Q: The site on this YwqK family antitoxin, from a Bacillaceae toxin-antitoxin system, mixes aromatic and aliphatic side chains with glutamates, asparagines and lysines. How does an antibody Fv cover the greasy parts while satisfying the polar groups between them?

Target: MEKNIFDKDYVVSKGTDFVEELWFSTHGDIVLDKPEEEGGKPFTGLVYELYNNGNLNYYANYVNGFIEGELIEFYKSGKLKAIKTLIHGQSNGQERRWHENGKKVLREIINLV

Starting Fv: VH: QVQLQESGAEVMKPGASVKISCKATGYNFNSGFMEWMKQRPGGGLEYIGEIHPMFGSAYYNEKFKGKATFTADTSSNTAYMQLSSLTSEDSAVYYCARNHRGQQYWGQGTTLTVSS VL: DIELTQSPATLSVTPGDSVSLSCRASQSVGSSLHWYQQKSHEPPRLLIKYASTLLSGIPSRFSGSGSGTDFTLSINSVETEDFGMYFCGQTYGWTPTFGGGTKLEIK

Co-folded model of the target and the binder:
């Protein structure tokens, strides 16, 4: 598998920590740069969260408050866990997953409506 | 502001299962991890594991795999921990906790007593 | 798992005394060691994160120092509200672990 997957140092240096710096809108659909009642606006930029050991949990790019493109997820060990494709924050069913030992998950069950 | 309210104390018999709830208010439940801790009589604290409500993914301390199961209900902003096959070793106070904007918040604790 | 050993188990002092509590890790945890206070019938309360960073709202008489394997929580001029249990906890490893605690009690 060939993919430009950012390491933790890059993501933390360039991105925004969701838990510390971002909010959802009142209805929970849109990610904002501050609380909605304080005039928060839809956020654009690289976003991440960390596990409690400081390892990267995931990162994704937001555009106007929604994830656009790939969400990259990691195990707590730092190993790659999943790559999911989202359009306006919604999964299109395309997903690649790995076991923690690095082997690809050969069977996926995706329920689409 | 941020509050975590746990379900009430439980008295259970060995071999039973129990489900402890942790309802969150005052923050966005879907972001960040909800953590679970055990505190036995005498004060010892143990980390059980954590769940990310948005992804539904959980990490378990190896000691508690098969004992504890985490779920989260994003529509009710409630995290759950189920403990199975209860023994007297499971008698303890159980806490949910999370970090939020540089602070840490804990539930009030759920006392579980397992007696024959 | 990383084992944390706290000492002493009990510290008996008079209000106004200054005290130091020790936490030793079985292997280096860098600065990923945190200090908690627990009073009777209450959940733990985080005082200091990452060895030395005081949380907002915690009195400045509390301070933390150390890195690697040896860590200290200091209380300058103990007040009556400070009596209770103190735990260290680490988040460096895959599984967070806690020390056994130090009881700070009135002499």

A: Each substitution probes that balance against the incumbent, the best design so far. All structures here are computer models, and all binding effects are predictions drawn from them rather than measurements. H: and L: mark the binder's heavy and light chains, target residues have no prefix, and numbering is sequential along each chain.

Q: What do H:F55Y and H:R101K do in the opening round?

A: They are predicted to diminish binding sharply. In the incumbent, H:Phe55 in CDR-H2 rests against Tyr58 and Leu71, while H:Arg101 in CDR-H3 hydrogen-bonds to the backbone of Val19, Glu20 and Leu22. The variant has no reliable modelled placement. Lysine may be unable to reproduce arginine's spread of hydrogen bonds, or tyrosine's hydroxyl may fit poorly; the pair cannot tell us which.

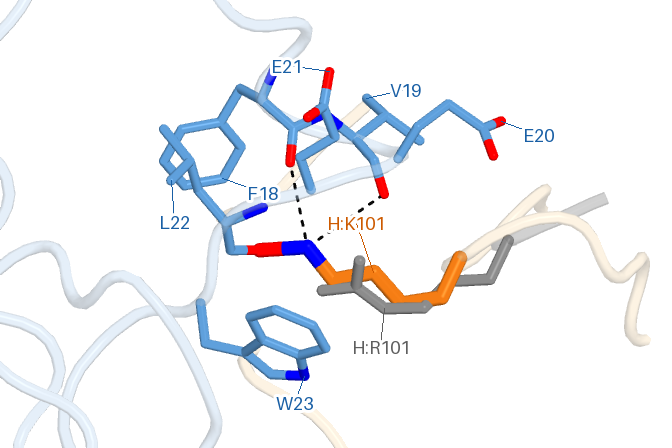
H:R101K near target residues Phe18 to Trp23, with the old side chain gray, the new one orange and the target blue. Here and below, any dashes link polar atoms that lie close in one sampled model; the text counts only contacts that most of the models share.

Q: How about H:H52R with H:M54F, both in CDR-H2?

A: This pair is computed to be highly unfavorable. H:His52 lies against Glu49 and hydrogen-bonds to it, whereas H:Met54 only grazes Tyr58. Afterwards, no convincing complex emerges. Arginine complements glutamate in charge, but its length, or the new ring at 54, may disrupt the fit.

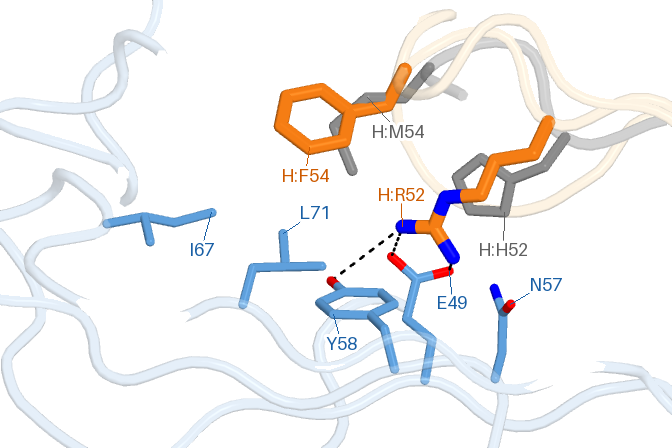
H:H52R and H:M54F with Glu49, Asn57, Tyr58, Ile67 and Leu71.

Q: And H:G32V, in CDR-H1?

A: It is expected to hurt badly. H:Gly32 hydrogen-bonds to Glu49 through its own backbone, and with valine the binding arrangement becomes uncertain. That close approach probably leaves little room for a side chain.

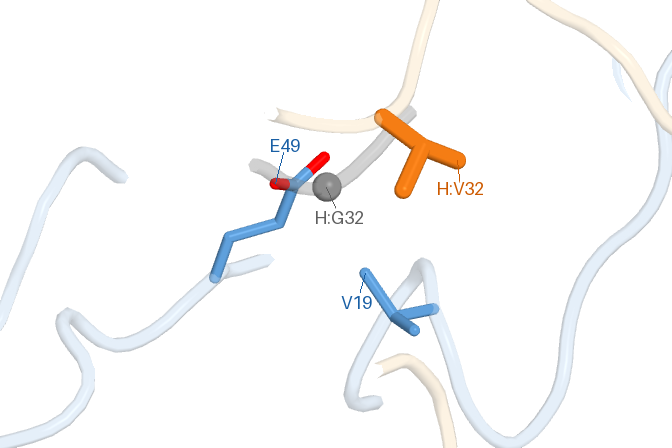
H:G32V laid onto the earlier design's pose, beside Val19 and Glu49.

Q: What about H:S31V, next door?

A: That is predicted to boost binding, and it becomes the incumbent. Serine touches only Phe18, while valine reaches Phe18, Val19 and Phe24. A branched nonpolar group plausibly suits this hydrophobic cluster better than a small hydroxyl.

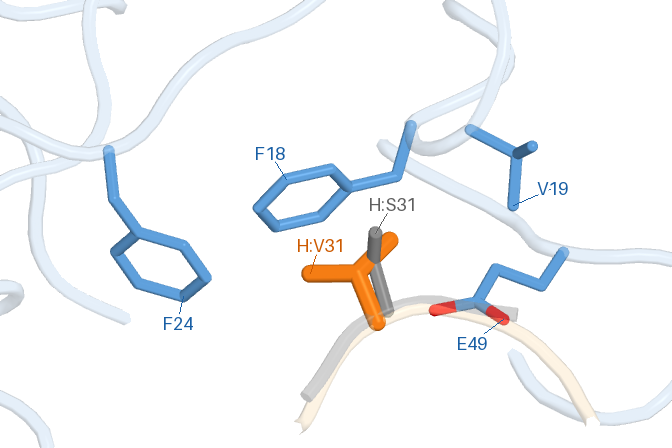
H:S31V with Phe18, Val19, Phe24 and Glu49.

Q: How does H:E50Q fare?

A: The substitution is predicted to be deleterious. H:Glu50 in CDR-H2 forms a salt bridge with Lys76 and a hydrogen bond with Asn52. Glutamine keeps just a hydrogen bond to Lys76, and H:Glu50's light-chain neighbor at the interface, L:Trp94, stops packing against that lysine. Since the shape hardly changes, the charge seems to matter.

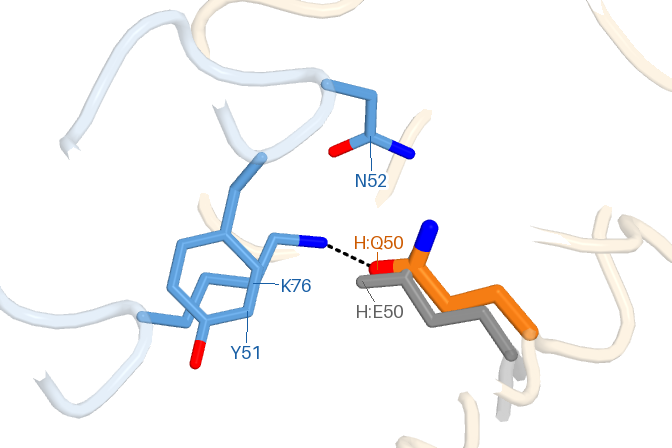
H:E50Q with Tyr51, Asn52 and Lys76.

Q: What comes of H:F33Y together with L:G93L?

A: They are predicted to be severely damaging. H:Phe33 in CDR-H1 sits against Tyr51 and Asn57, and L:Gly93 in CDR-L3 brushes Asn53. The variant finds no dependable position on the target. Both substitutions add bulk, so either could crowd the interface.

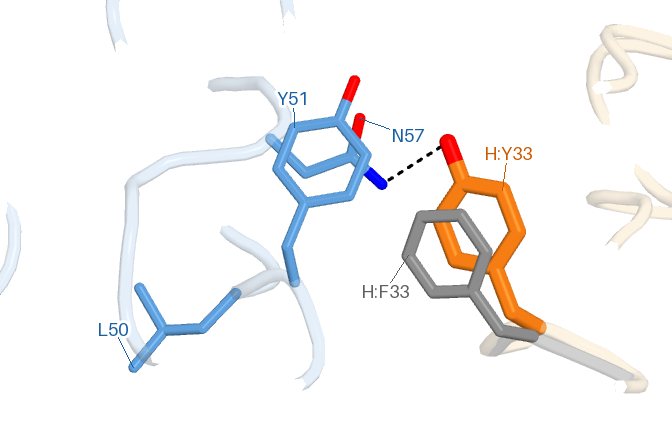
H:F33Y with Leu50, Tyr51 and Asn57.

Q: Next is H:N28D, in CDR-H1.

A: This is expected to help, and it joins H:Val31 in the incumbent. Both asparagine and aspartate lie against Phe24, while H:Met54 loses touch with Tyr58 and L:Trp94 loses its packing on Lys76. These contacts do not explain the gain.

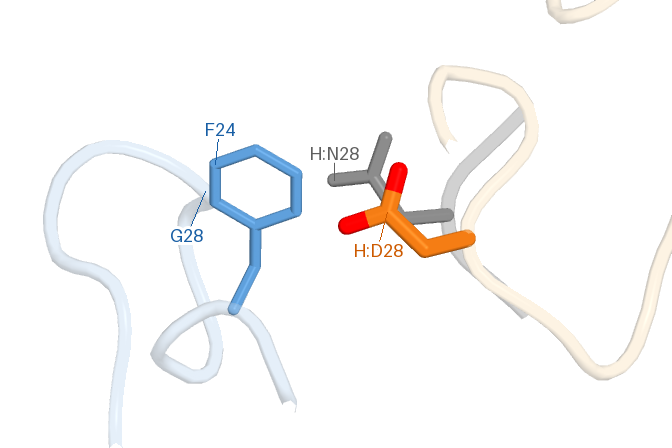
H:N28D with Phe24 and Gly28.

Q: What does H:Y59Q do?

A: It is predicted to be neutral, so the incumbent stays. Glutamine leans on Lys76 as tyrosine does, suggesting that this CDR-H2 contact needs no ring. Elsewhere, H:Met54 regains Tyr58 and L:Thr91 loses packing against Asn52.

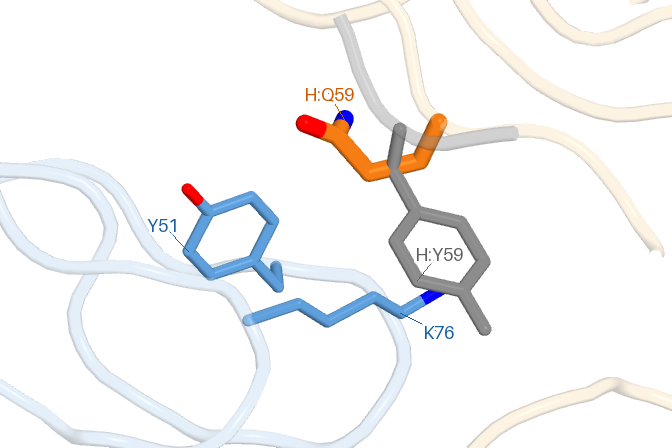
H:Y59Q with Tyr51 and Lys76.

Q: And a round with H:G32D and H:R101E?

A: The combination is computed to be strongly unfavorable. H:Gly32 bonds to Glu49, and H:Arg101 grips the target backbone and lies against Trp23; the variant yields no trustworthy pose. Aspartate would bring negative charge near Glu49, and glutamate cannot donate hydrogen bonds to backbone carbonyls. Either could be responsible.

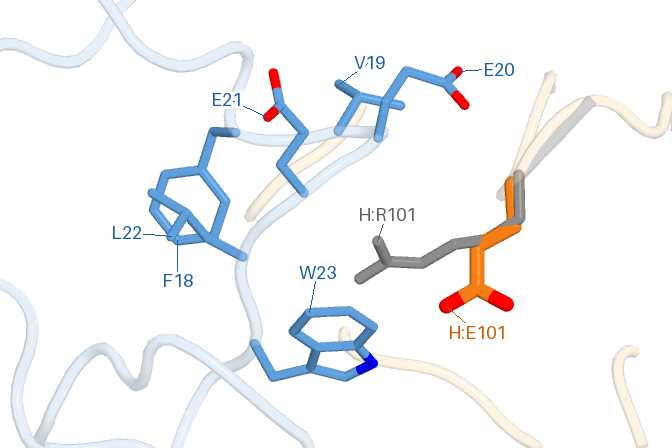
H:R101E laid onto the earlier design's pose, near target residues Phe18 to Trp23.

Q: What about H:M54R with H:A58T?

A: Together they are predicted to be advantageous, and both enter the incumbent. Neither old CDR-H2 residue holds a steady target contact. H:Arg54 now lies against Phe24 and hydrogen-bonds to Tyr62, as suits a long side chain with a polar tip, while H:Thr58 still makes no lasting contact. In addition, H:Glu35 bonds to Asn52, H:Ser57 bonds to Asn57, and H:Glu50 packs against Lys76. Arginine is the more visible contributor, but threonine could help shape the loop, so the credit stays with the pair.

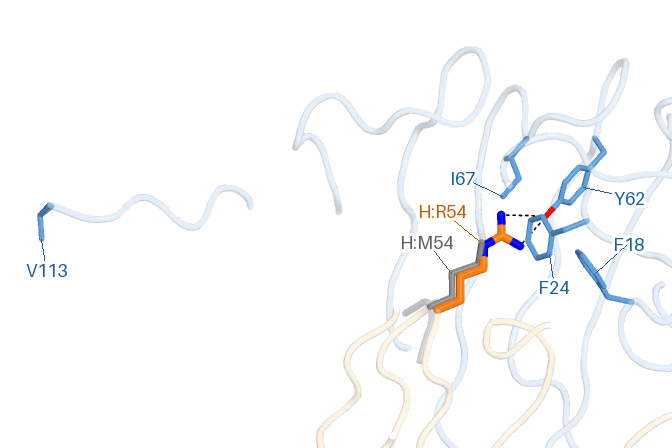
H:M54R with Phe18, Phe24, Tyr62, Ile67 and Val113.

Q: How do H:D28N and H:F33P turn out?

A: A large loss of binding is predicted. In this incumbent, H:Asp28 hydrogen-bonds to the backbone of Phe24; asparagine keeps only the packing. Proline gives up Tyr51 and Asn57 and scarcely reaches Glu49. Also lost are the bond from framework H:Tyr47 to Asn52, the H:Ser57 bond and H:Glu50's packing. Earlier designs accommodate asparagine at 28, making proline the likelier main cause, though it is not isolated.

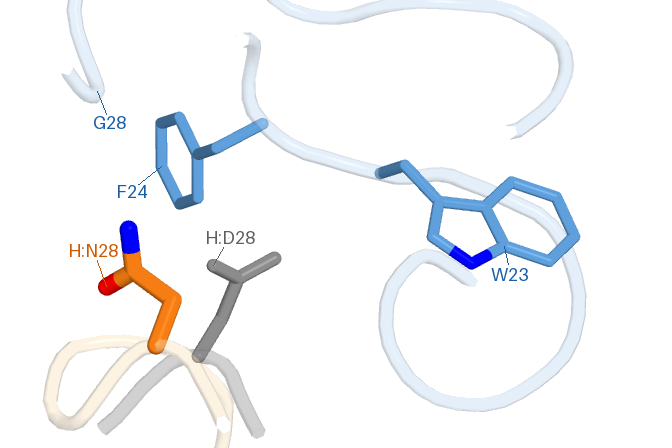
H:D28N with Trp23, Phe24 and Gly28.

Q: And H:G102K, in CDR-H3?

A: It is predicted to be tolerated, with no real gain, and the incumbent stands. Glycine and lysine alike only skim Glu20. An opposite charge nearby apparently adds little when no salt bridge forms.

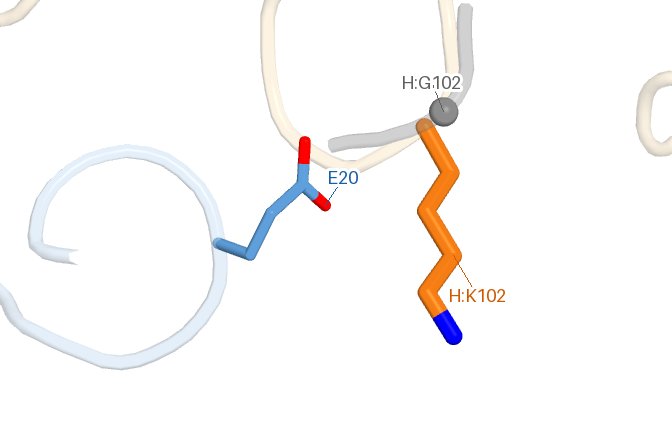
H:G102K beside Glu20.

Q: What happens with H:G32L?

A: Leucine is expected to hurt greatly. It touches Val19, but the backbone bond to Glu49 disappears. H:Asp28 also loses packing on Phe24, H:Val31 leaves Val19, and H:Glu35 loses its bond to Asn52. As with valine and the aspartate-containing pair, a side chain here probably pushes the loop out of place.

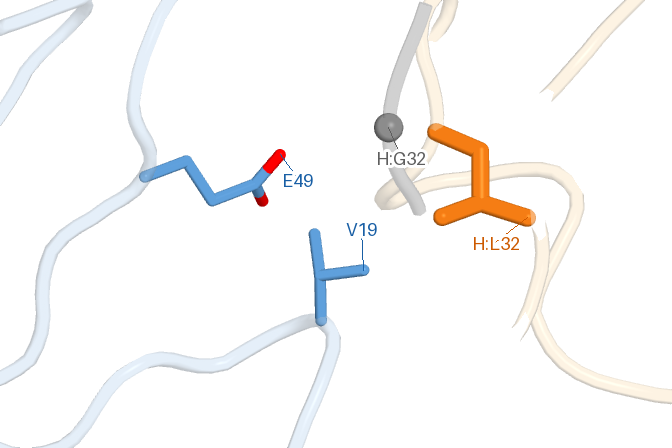
H:G32L with Val19 and Glu49.

Q: How about H:S57N with H:Y59F?

A: They are predicted to diminish binding substantially. H:Asn57 still hydrogen-bonds to the target's Asn57, and H:Phe59 still rests on Lys76. However, H:Tyr47 loses its bond to Asn52 and H:Glu50 its packing on Lys76. The larger residue at 57 may shift its neighbors, or the missing hydroxyl may matter; the contacts only partly explain so large a drop.

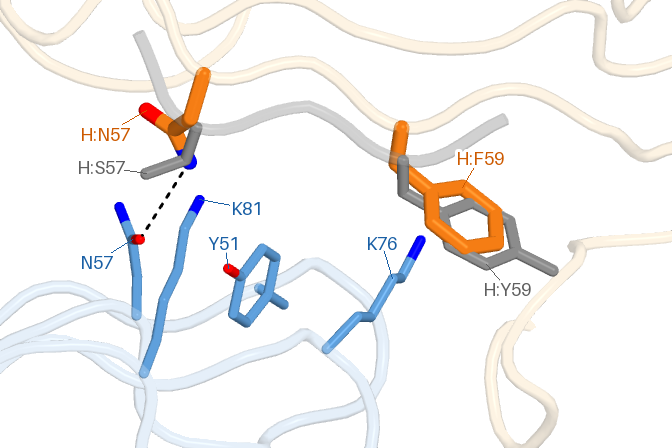
H:S57N and H:Y59F with Tyr51, Asn57, Lys76 and Lys81.

Q: And H:S57L alone?

A: That is predicted to be highly deleterious. Serine's side-chain hydroxyl offers the target's Asn57 a hydrogen-bond partner, and with leucine no credible complex is modelled. Asparagine keeps a bond yet also appears in a poor variant, so small size may count alongside polarity.

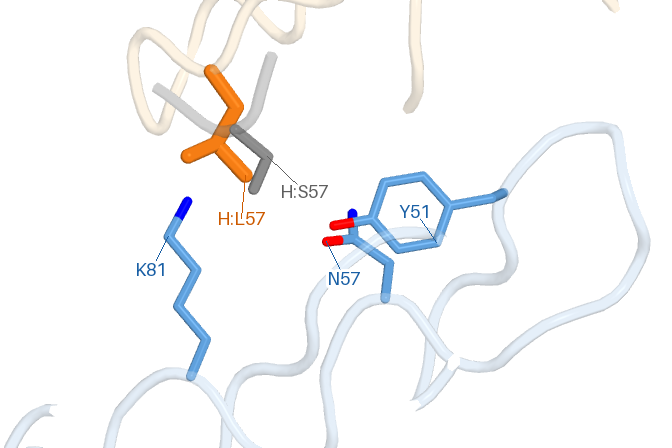
H:S57L with Tyr51, Asn57 and Lys81.

Q: Which design comes out best overall?

A: The one carrying H:N28D, H:S31V, H:M54R and H:A58T. It is predicted to bind far better than the starting Fv, and its interface is modelled with confidence.

Final Fv: VH: QVQLQESGAEVMKPGASVKISCKATGYDFNVGFMEWMKQRPGGGLEYIGEIHPRFGSTYYNEKFKGKATFTADTSSNTAYMQLSSLTSEDSAVYYCARNHRGQQYWGQGTTLTVSS VL: DIELTQSPATLSVTPGDSVSLSCRASQSVGSSLHWYQQKSHEPPRLLIKYASTLLSGIPSRFSGSGSGTDFTLSINSVETEDFGMYFCGQTYGWTPTFGGGTKLEIK

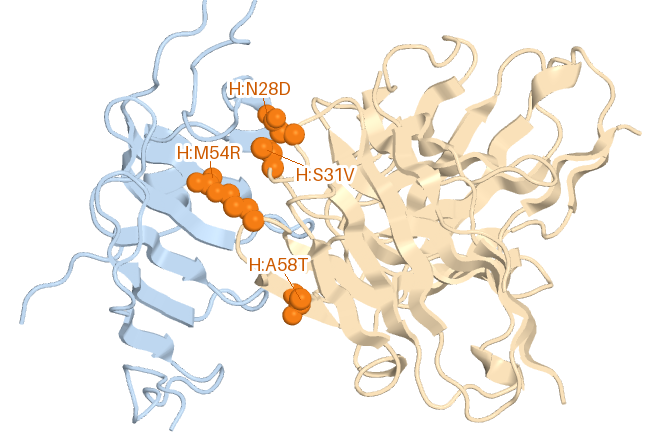
The final complex, with the target pale blue, the binder pale orange and side chains that differ from the start as orange spheres.

Q: So what does this target want from a binder?

A: The predictions favor a nonpolar side chain at H:31 against Phe18, Val19 and Phe24, aspartate at H:28, and arginine at H:54, accompanied by H:Thr58, reaching Phe24 and Tyr62. They favor glycine at H:32 for a close approach to Glu49, a negative charge at H:50 for Lys76, and a small polar residue at H:57.

H:Phe33 and H:Phe55 supply aromatic packing, H:His52 bonds to Glu49, and H:Arg101 holds the target backbone. Keeping them is prudent, although they change only in paired substitutions. H:Glu35, H:Tyr47 and L:Thr91 bond to Asn52, and L:Trp94 engages Lys76 and Ser77. There is some latitude at H:59 for glutamine and at H:102 for lysine. The models argue against adding bulk at H:32 or H:57, or neutralizing H:Glu50.